A glutamate on an exposed helix of DivIVA, a cell division initiation protein from Nocardiopsis, lies in the middle of the site examined here. Charged and nonpolar residues surround it on the helix, and an acidic stretch of loop and strand runs alongside. The binder is a 122-residue nanobody. All structures and binding effects are evaluated by computation, and none is measured.

Target sequence: MHPLAPALPEPEFDLVLRGFDRNQVADVIEHGLRALVSPGSSTISGEWLRAPEFDVVLRGLDRDQVLDYLGLLADRLDGRQDGTRPHTGS

Starting nanobody: QVQLAESGGGLVQAGGSLRLSCAASGRDFEIYAEGWFRQAPGKERDFVAGIKLSDGSTYYADSVKGRFTITRDNYKNTLYLQMDSLKPEDTAVYYCKGLVFSDSREKLYTVWGQGTLVTVSS

Predicted structure:
């Protein structure tokens, strides 16, 4: 049986009152995606993705949506860095 | 609403070159990152090349390093992919993708183009 990791969903974050700064969020998301699709171009870890430091601004991105996505991305990055574990979907 | 439109695909002999374009259009939007992906028949969509707009850094899939070059004209809001030393395995529909913020949608989200076909004959 050939286990396949599930597709990572595309980023999609709503603008809300008192959310995360969108420039900061976009920067972290792109670092994480780059690390996933081009491992030699970045050395960031899943732990780095799980502990972001974002400013809260009046018109920002939904904090739960952002943190949930970063968790998924971090799990995918950890799965690739664990060289003995097959890709998993959950 | 933001739209991405690819062009420049076509038929080319192995060893040849093509340049793809992806024009972004819309009102009151910001682009944070863009990239090229490709999908061969019966296969999943694969990453080709990406660019982060904040610092201009670029990154490539191993299979295209040294042959493909991603660039961007920020004045025209147009992404390019220069493809040199083309091989039959590069045959695919090429899509551009952008991470954008749209005021009208009130979201930061991903936009995909509709794709342009590249066929490399042996």
């Amino acid at each position: 049986m050939h286990p396949l990791a599930p597709a990572l969903p595309e980023p999609e974050f709503d603008l809300v009152l008192r959310g995360f700064d969108r420039n900061q969020v976009a920067d972290v998301i792109e670092h994480g995606l780059r690390a996933l699709v081009s491992p030699g171009s970045s050395t960031i870890s899943g732990e780095w993705l799980r502990a972001p430091e974002f400013d809260v601004v009046l018109r920002g991105l939904d904090r739960d949506q952002v943190l949930d996505y970063l968790g998924l991305l971090a799990d995918r990055l950890d799965g690739r860095q664990d060289g003995t574990r097959p890709h998993t979907g959950s | 609403q933001v739209q991405l439109a690819e062009s420049g695909g076509g038929l080319v002999q192995a060893g040849g070159s093509l340049r793809l374009s992806c024009a972004a259009s819309g009102r009151d939007f910001e682009i944070y990152a863009e990239g090229w992906f490709r999908q061969a028949p019966g296969k999943e969509r694969d990453f080709v090349a990406g660019i982060k707009l904040s610092d201009g850094s670029t990154y490539y899939a191993d299979s295209v390093k040294g042959r493909f070059t991603i660039t961007r004209d920020n004045y025209k809001n147009t992404l390019y992919l220069q493809m040199d030393s083309l091989k039959p395995e590069d045959t695919a529909v090429y899509y551009c993708k952008g991470l954008v913020f749209s005021d009208s949608r009130e979201k930061l989200y991903t936009v995909w183009g509709q794709g342009t076909l590249v066929t490399v004959s042996s």

Numbering is sequential along each chain and follows no antibody scheme. Edits, and residues not marked as the target's, belong to the nanobody. The central glutamate is target E30, while the nanobody's own E30 forms a salt bridge with target R22. CDR1 and CDR2 face the helix, and CDR3 runs along target residues 10 to 15, pairing with their backbone. Each mutant is built on and compared with the working design, the best obtained up to that point.

The mutant A33S/S57I/L99F/T110F is predicted to be stabilizing for binding. In CDR1, S33 adds a hydrogen bond to target E30, which alanine only rested against. In CDR3, F99 keeps the leucine's contacts with target P11, A26 and E30 and also reaches I29. F110 gives up the threonine's backbone hydrogen bond to target P11 but lies against E10, P11 and L33. I57 in CDR2, like the serine, only grazes target R34, and K97 loses its salt bridge to target E10. Better coverage of nonpolar surface is a plausible cause, although no single edit can be credited. This mutant becomes the working design.

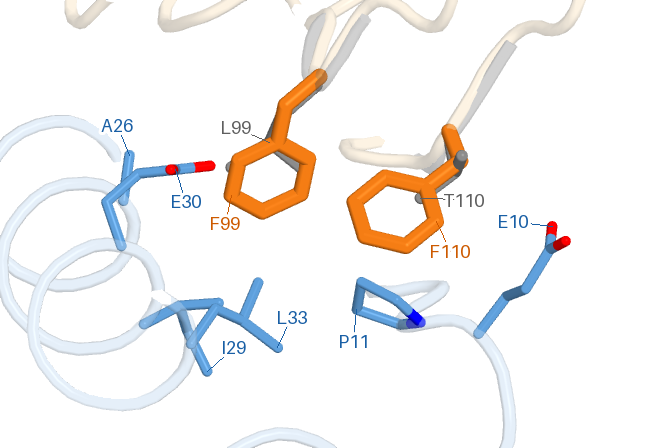
L99F and T110F beside target P11, I29 and L33, with old side chains in gray, new ones in orange and target residues in blue. Each close-up shows one of several predicted models, with close polar atoms joined by dashes; only those that persist from model to model count as bonds in the text.

Predicted affinity for the target after L108F is sharply reduced. L108 in CDR3 sits against target F13, A26 and L61 and makes a backbone hydrogen bond with F13. Phenylalanine keeps that bond but trades target A26 for R22, and the nanobody shifts, breaking the E30 salt bridge to target R22 and the Y32 hydrogen bond to target N23. The ring appears too bulky for this space.

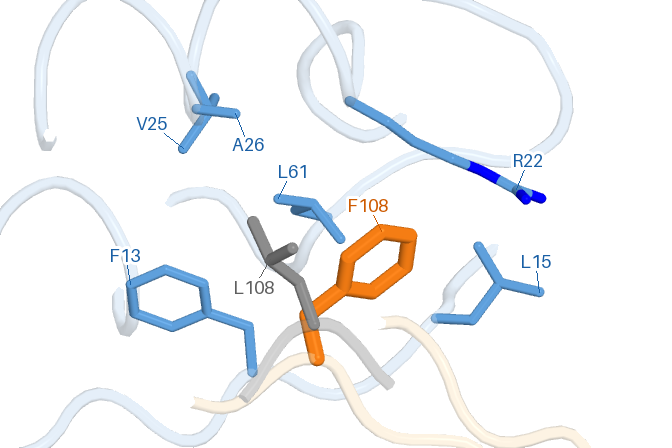
L108F with target F13, R22, A26 and L61.

E30Q/F101N/R105G/F110L registers as a large computed loss. Q30 has no lasting contact in place of the salt bridge to target R22, and N101 merely brushes target L15 and R22, which the phenylalanine covered. L110 retains target P11 but not E10 or L33. Position 105 is marginal with either residue. The pose also moves, and with so much removed at once the loss cannot be apportioned.

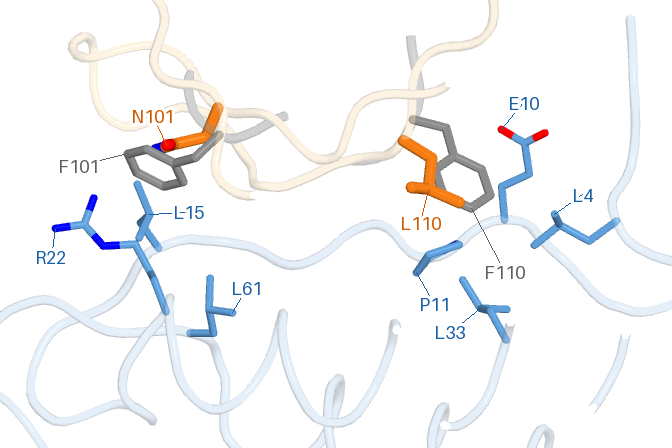
F110L and F101N with target P11, L15, R22 and L33.

S33Q/F101L/L108V/F110Y is predicted to be strongly destabilizing for binding. The edits replace the serine bonded to target E30 and the hydrophobic residues that meet target L15, F13 and L33. No reliable arrangement of the complex emerges, so there are no new contacts to interpret.

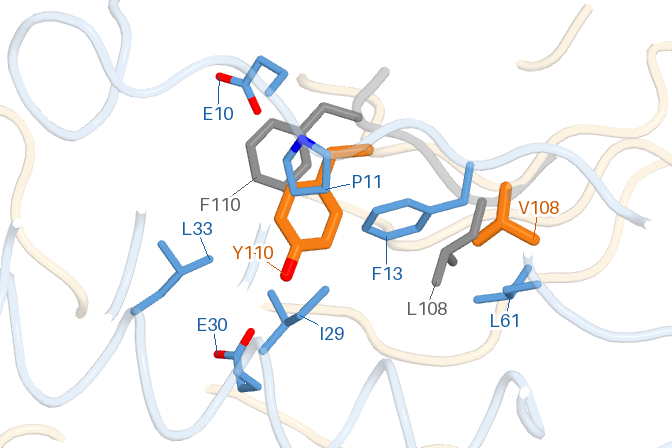
L108V and F110Y with target P11, F13, L33 and L61.

Modelled affinity after F110Y alone is reduced. Tyrosine still lies against target E10 and P11 but loses L33, suggesting that a hydroxyl is poorly suited to this nonpolar spot. Elsewhere, Y59 loses its hydrogen bond to target E30 and its contact with V37, and L108 no longer presses against target F13.

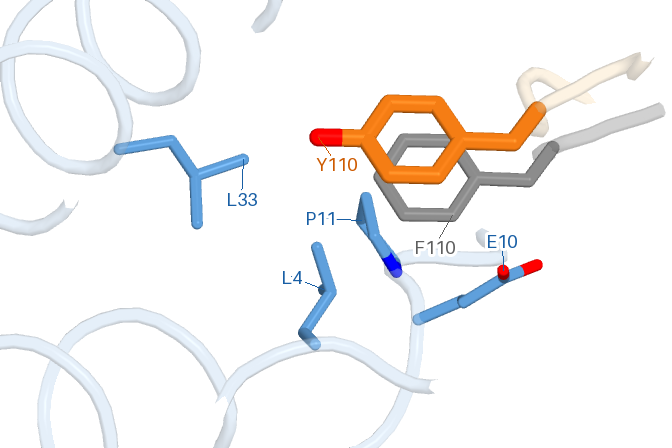
F110Y with target E10, P11 and L33.

Y109E yields a predicted gain. Both residues at this CDR3 position touch target E12, and the glutamate brings a like charge close to it, which would ordinarily be unfavorable. The contacts do not explain the improvement. Y109E joins the working design.

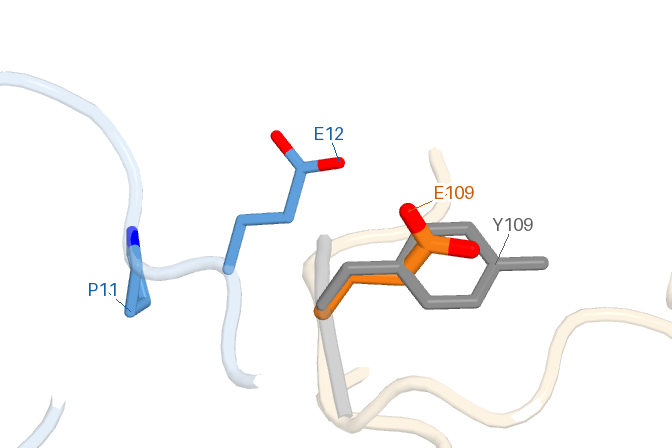
Y109E with target P11 and E12.

On this background, L108F is predicted to be strongly destabilizing. The ring adds target P11 and R22 to the leucine's partners, but the backbone hydrogen bond with target F13 disappears. Y32 also loses its packing against target R22, and F101 separates from target L15. The extra contacts seem to come at the expense of the fit of neighboring residues.

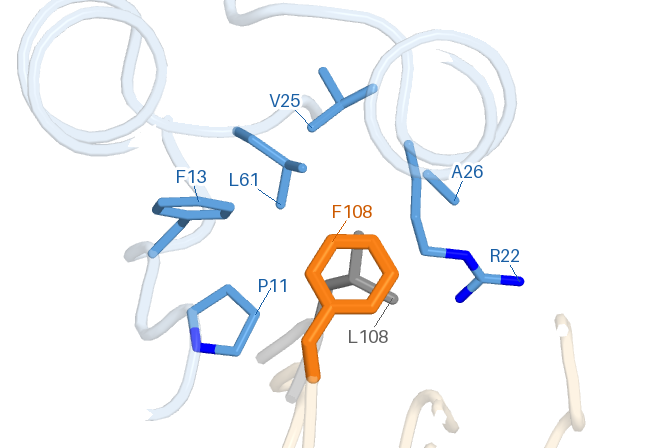
L108F with target P11, F13, R22 and L61.

Expected affinity after F99M is greatly reduced. Methionine keeps target A26, I29 and E30 but no longer reaches P11. The rigid, flat ring probably spans the space between the target's loop and helix better than a flexible chain does.

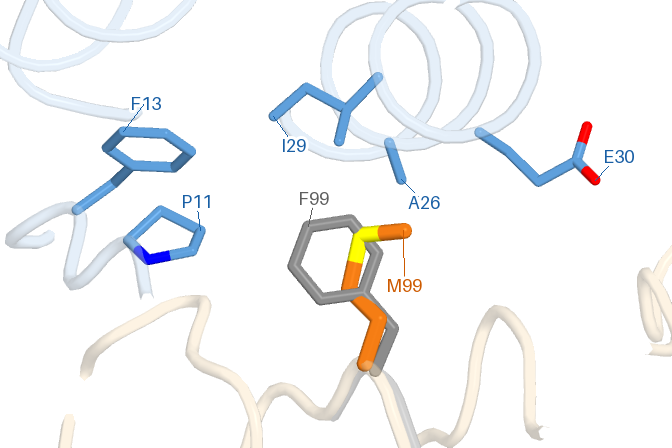
F99M with target P11, A26, I29 and E30.

E106A comes out neutral in the prediction. This CDR3 residue loses its packing against target L15 but keeps the backbone hydrogen bond to it, so the position appears to contribute mainly through its main chain. The working design retains E106.

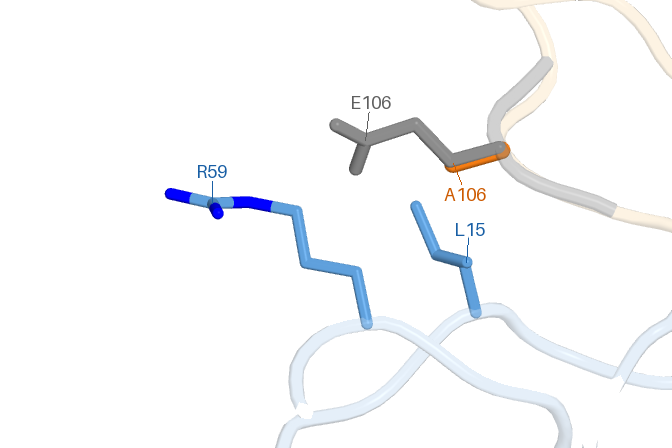
E106A with target L15 and R59.

K52R is predicted to be neutral for binding. K52 in CDR2 rests on target D27 and forms a salt bridge with it. Arginine instead hydrogen-bonds to that residue's backbone and touches target E30, while bringing its positive charge near target R34. These changes may roughly cancel, and the edit is not kept.

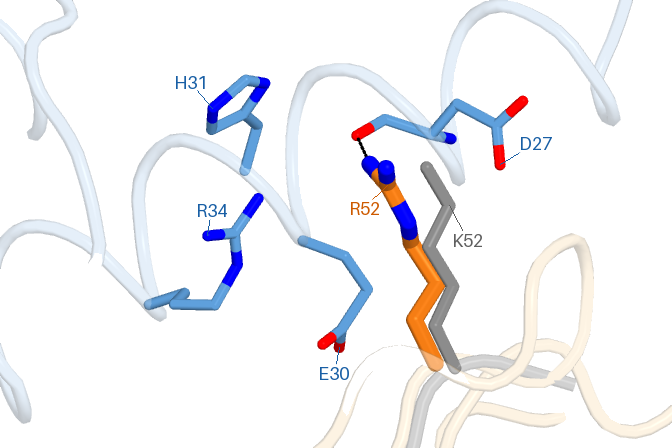
K52R with target D27, E30 and R34.

Computed affinity after K52I is improved. Isoleucine gives up the salt bridge to target D27 and settles against target E30 and H31. D55 gains a hydrogen bond to target H31, although it also comes near the like charge of D27, and S33 now bonds to target E30 through its backbone. An exposed salt bridge often contributes little, and compact nonpolar packing appears to be worth more here. K52I enters the working design.

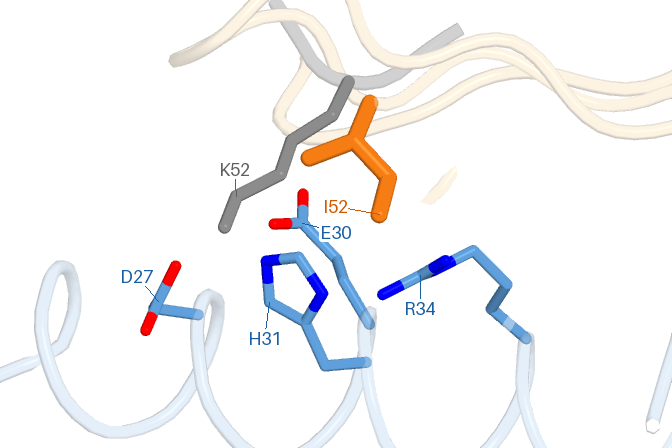
K52I with target D27, E30 and H31.

Y32H gives neither a gain nor a loss in the model. Y32 in CDR1 hydrogen-bonds to target R22 and N23 and lies against both, as well as A26. Histidine keeps only the packing on target N23 and A26, which suggests that the hydrogen bonds are dispensable while a ring remains. Y32 stays.

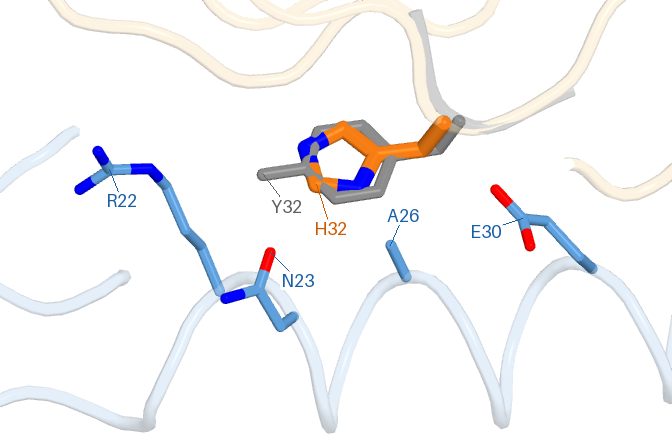
Y32H with target R22, N23 and A26.

Y32D is predicted to be destabilizing for binding. Aspartate loses the same hydrogen bonds, touches only target A26 and places a negative charge near target E30. Given the histidine result, reduced coverage and charge repulsion are the likelier causes.

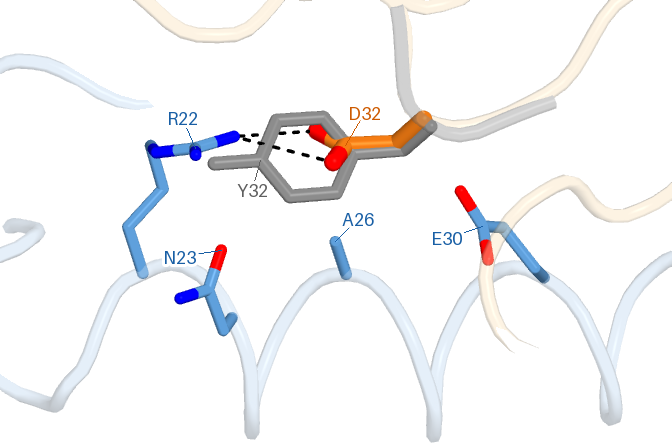
Y32D with target N23, A26 and E30.

Predicted affinity after S33Q is essentially unchanged. Glutamine stays against target E30 without the serine's backbone hydrogen bond, and D55 loses its bond to target H31. The position evidently has room for a longer, uncharged polar residue, but S33 is retained.

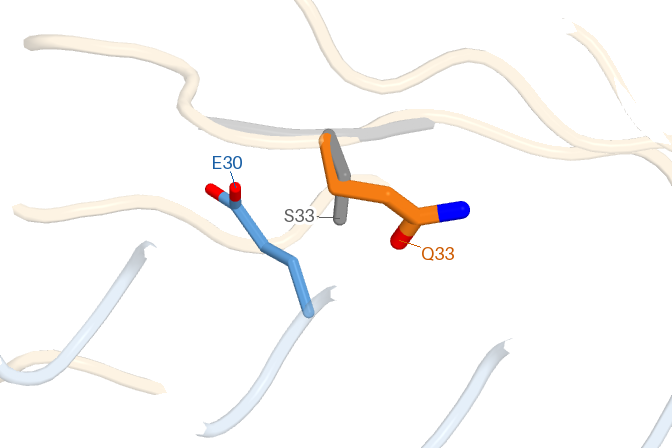
S33Q with target E30.

I57F is a neutral change by computation. In the working design I57 now rests on target R34, and phenylalanine does the same. The D55 hydrogen bond to target H31 is lost along with its unfavorable approach to D27. The larger side chain finds no new partner and is not adopted.

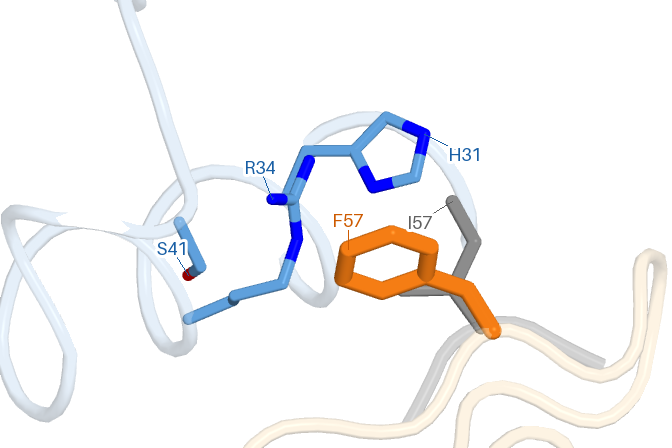
I57F with target H31, R34 and S41.

With I52 in place, L108F is predicted to be destabilizing. The ring again adds target P11 and R22 while losing the backbone hydrogen bond with F13. Y32 loses its packing on target R22, D55 its bond to target H31, and I57 its contact with target R34. On every background tested, phenylalanine here disturbs contacts elsewhere, consistent with a space sized for leucine.

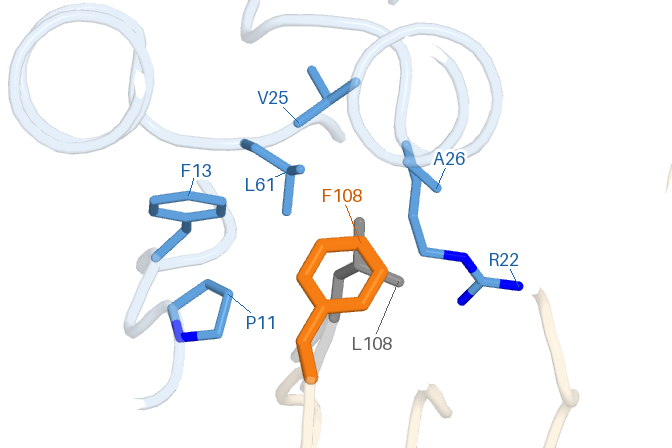
L108F with target F13, R22, A26 and L61.

Modelled affinity after S33I is sharply reduced. Isoleucine holds no stable contact where serine bonded to target E30, and the hydrogen bonds from D55 to target H31 and from the Y60 backbone to target S38 are lost. Because glutamine is tolerated, branching near the backbone or a lack of polarity is a more likely cause than size alone.

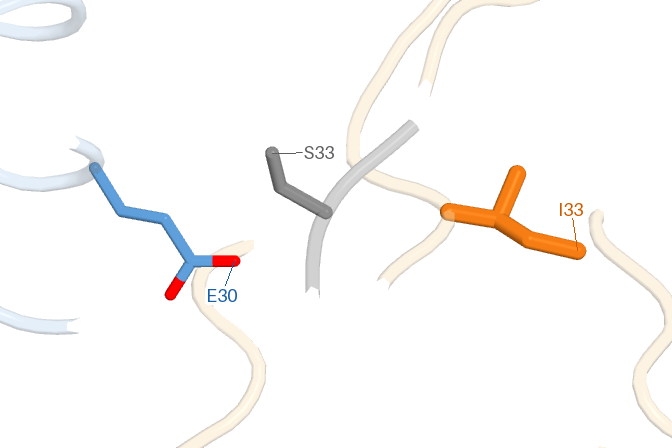
S33I with target E30.

S33K amounts to a predicted loss. Lysine touches target E30 and L33 but forms no salt bridge with the glutamate, and the backbone hydrogen bond is gone. K97 regains its salt bridge to target E10, yet F99 loses target A26 and E30, and Y60 its bond to target S38. The long, charged side chain may unsettle the packing of F99.

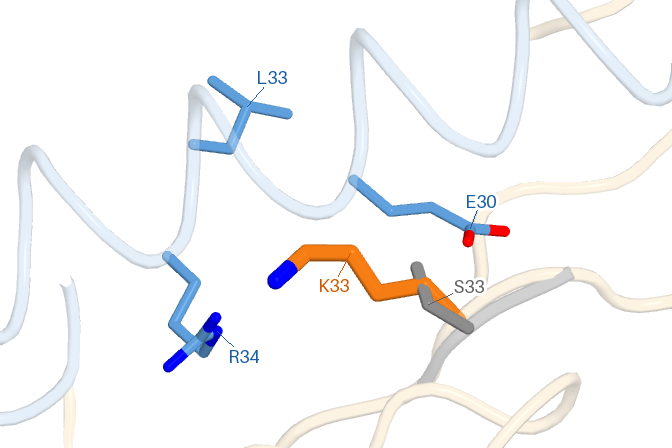
S33K with target E30, L33 and R34.

S54Y is predicted to be neutral for binding. S54 in CDR2 only skims target D27 and E30, and tyrosine makes no persistent contact, so the position seems peripheral. The working design is unchanged.

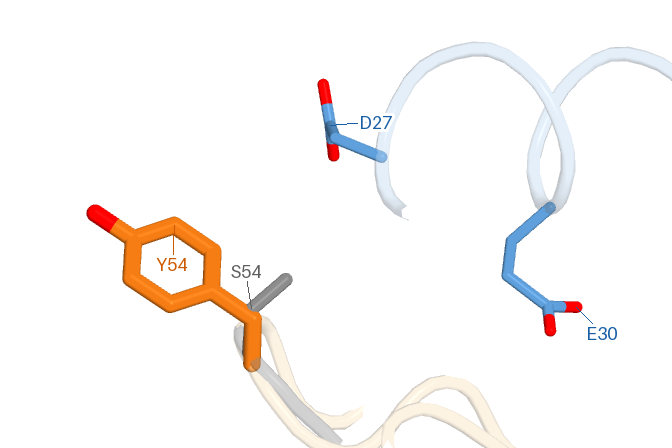
S54Y with target D27 and E30.

The best design overall carries A33S/K52I/S57I/L99F/Y109E/T110F. It has a confidently modelled interface and is predicted to bind far better than the starting nanobody.

Final sequence: QVQLAESGGGLVQAGGSLRLSCAASGRDFEIYSEGWFRQAPGKERDFVAGIILSDGITYYADSVKGRFTITRDNYKNTLYLQMDSLKPEDTAVYYCKGFVFSDSREKLEFVWGQGTLVTVSS

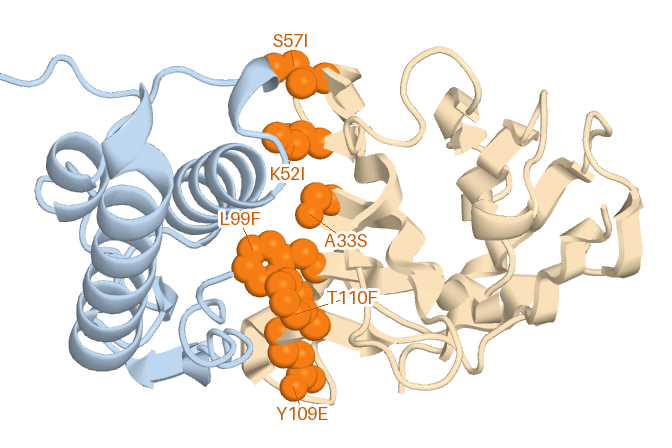
The final complex, with the target in pale blue, the nanobody in pale orange and side chains that differ from the start as orange spheres.

The predictions favor a binder that fits hydrophobic CDR3 side chains between the target's loop and helix. Phenylalanine is preferred to methionine at 99, where it links target P11 to A26 and I29, and to tyrosine at 110, where it reaches target L33. Position 108 favors leucine against target F13 and L61, with backbone pairing at 106 and 108 holding the strand. The F101 contact with target L15 and R22 and the E30 salt bridge to target R22 remain in the best design, although neither is tested alone.

Along the helix, the predictions favor a ring at 32, serine or glutamine at 33, and isoleucine over a basic residue at 52. Positions 54, 57 and 106 tolerate the side chains tried, and glutamate is preferred at 109 for reasons the contacts leave open. The changes to avoid are an aromatic ring at 108, a hydroxyl on the ring at 110, methionine at 99, aspartate at 32, and isoleucine or lysine at 33. Despite the many acidic residues at this site, the predictions reward close nonpolar fit more consistently than complementary charge.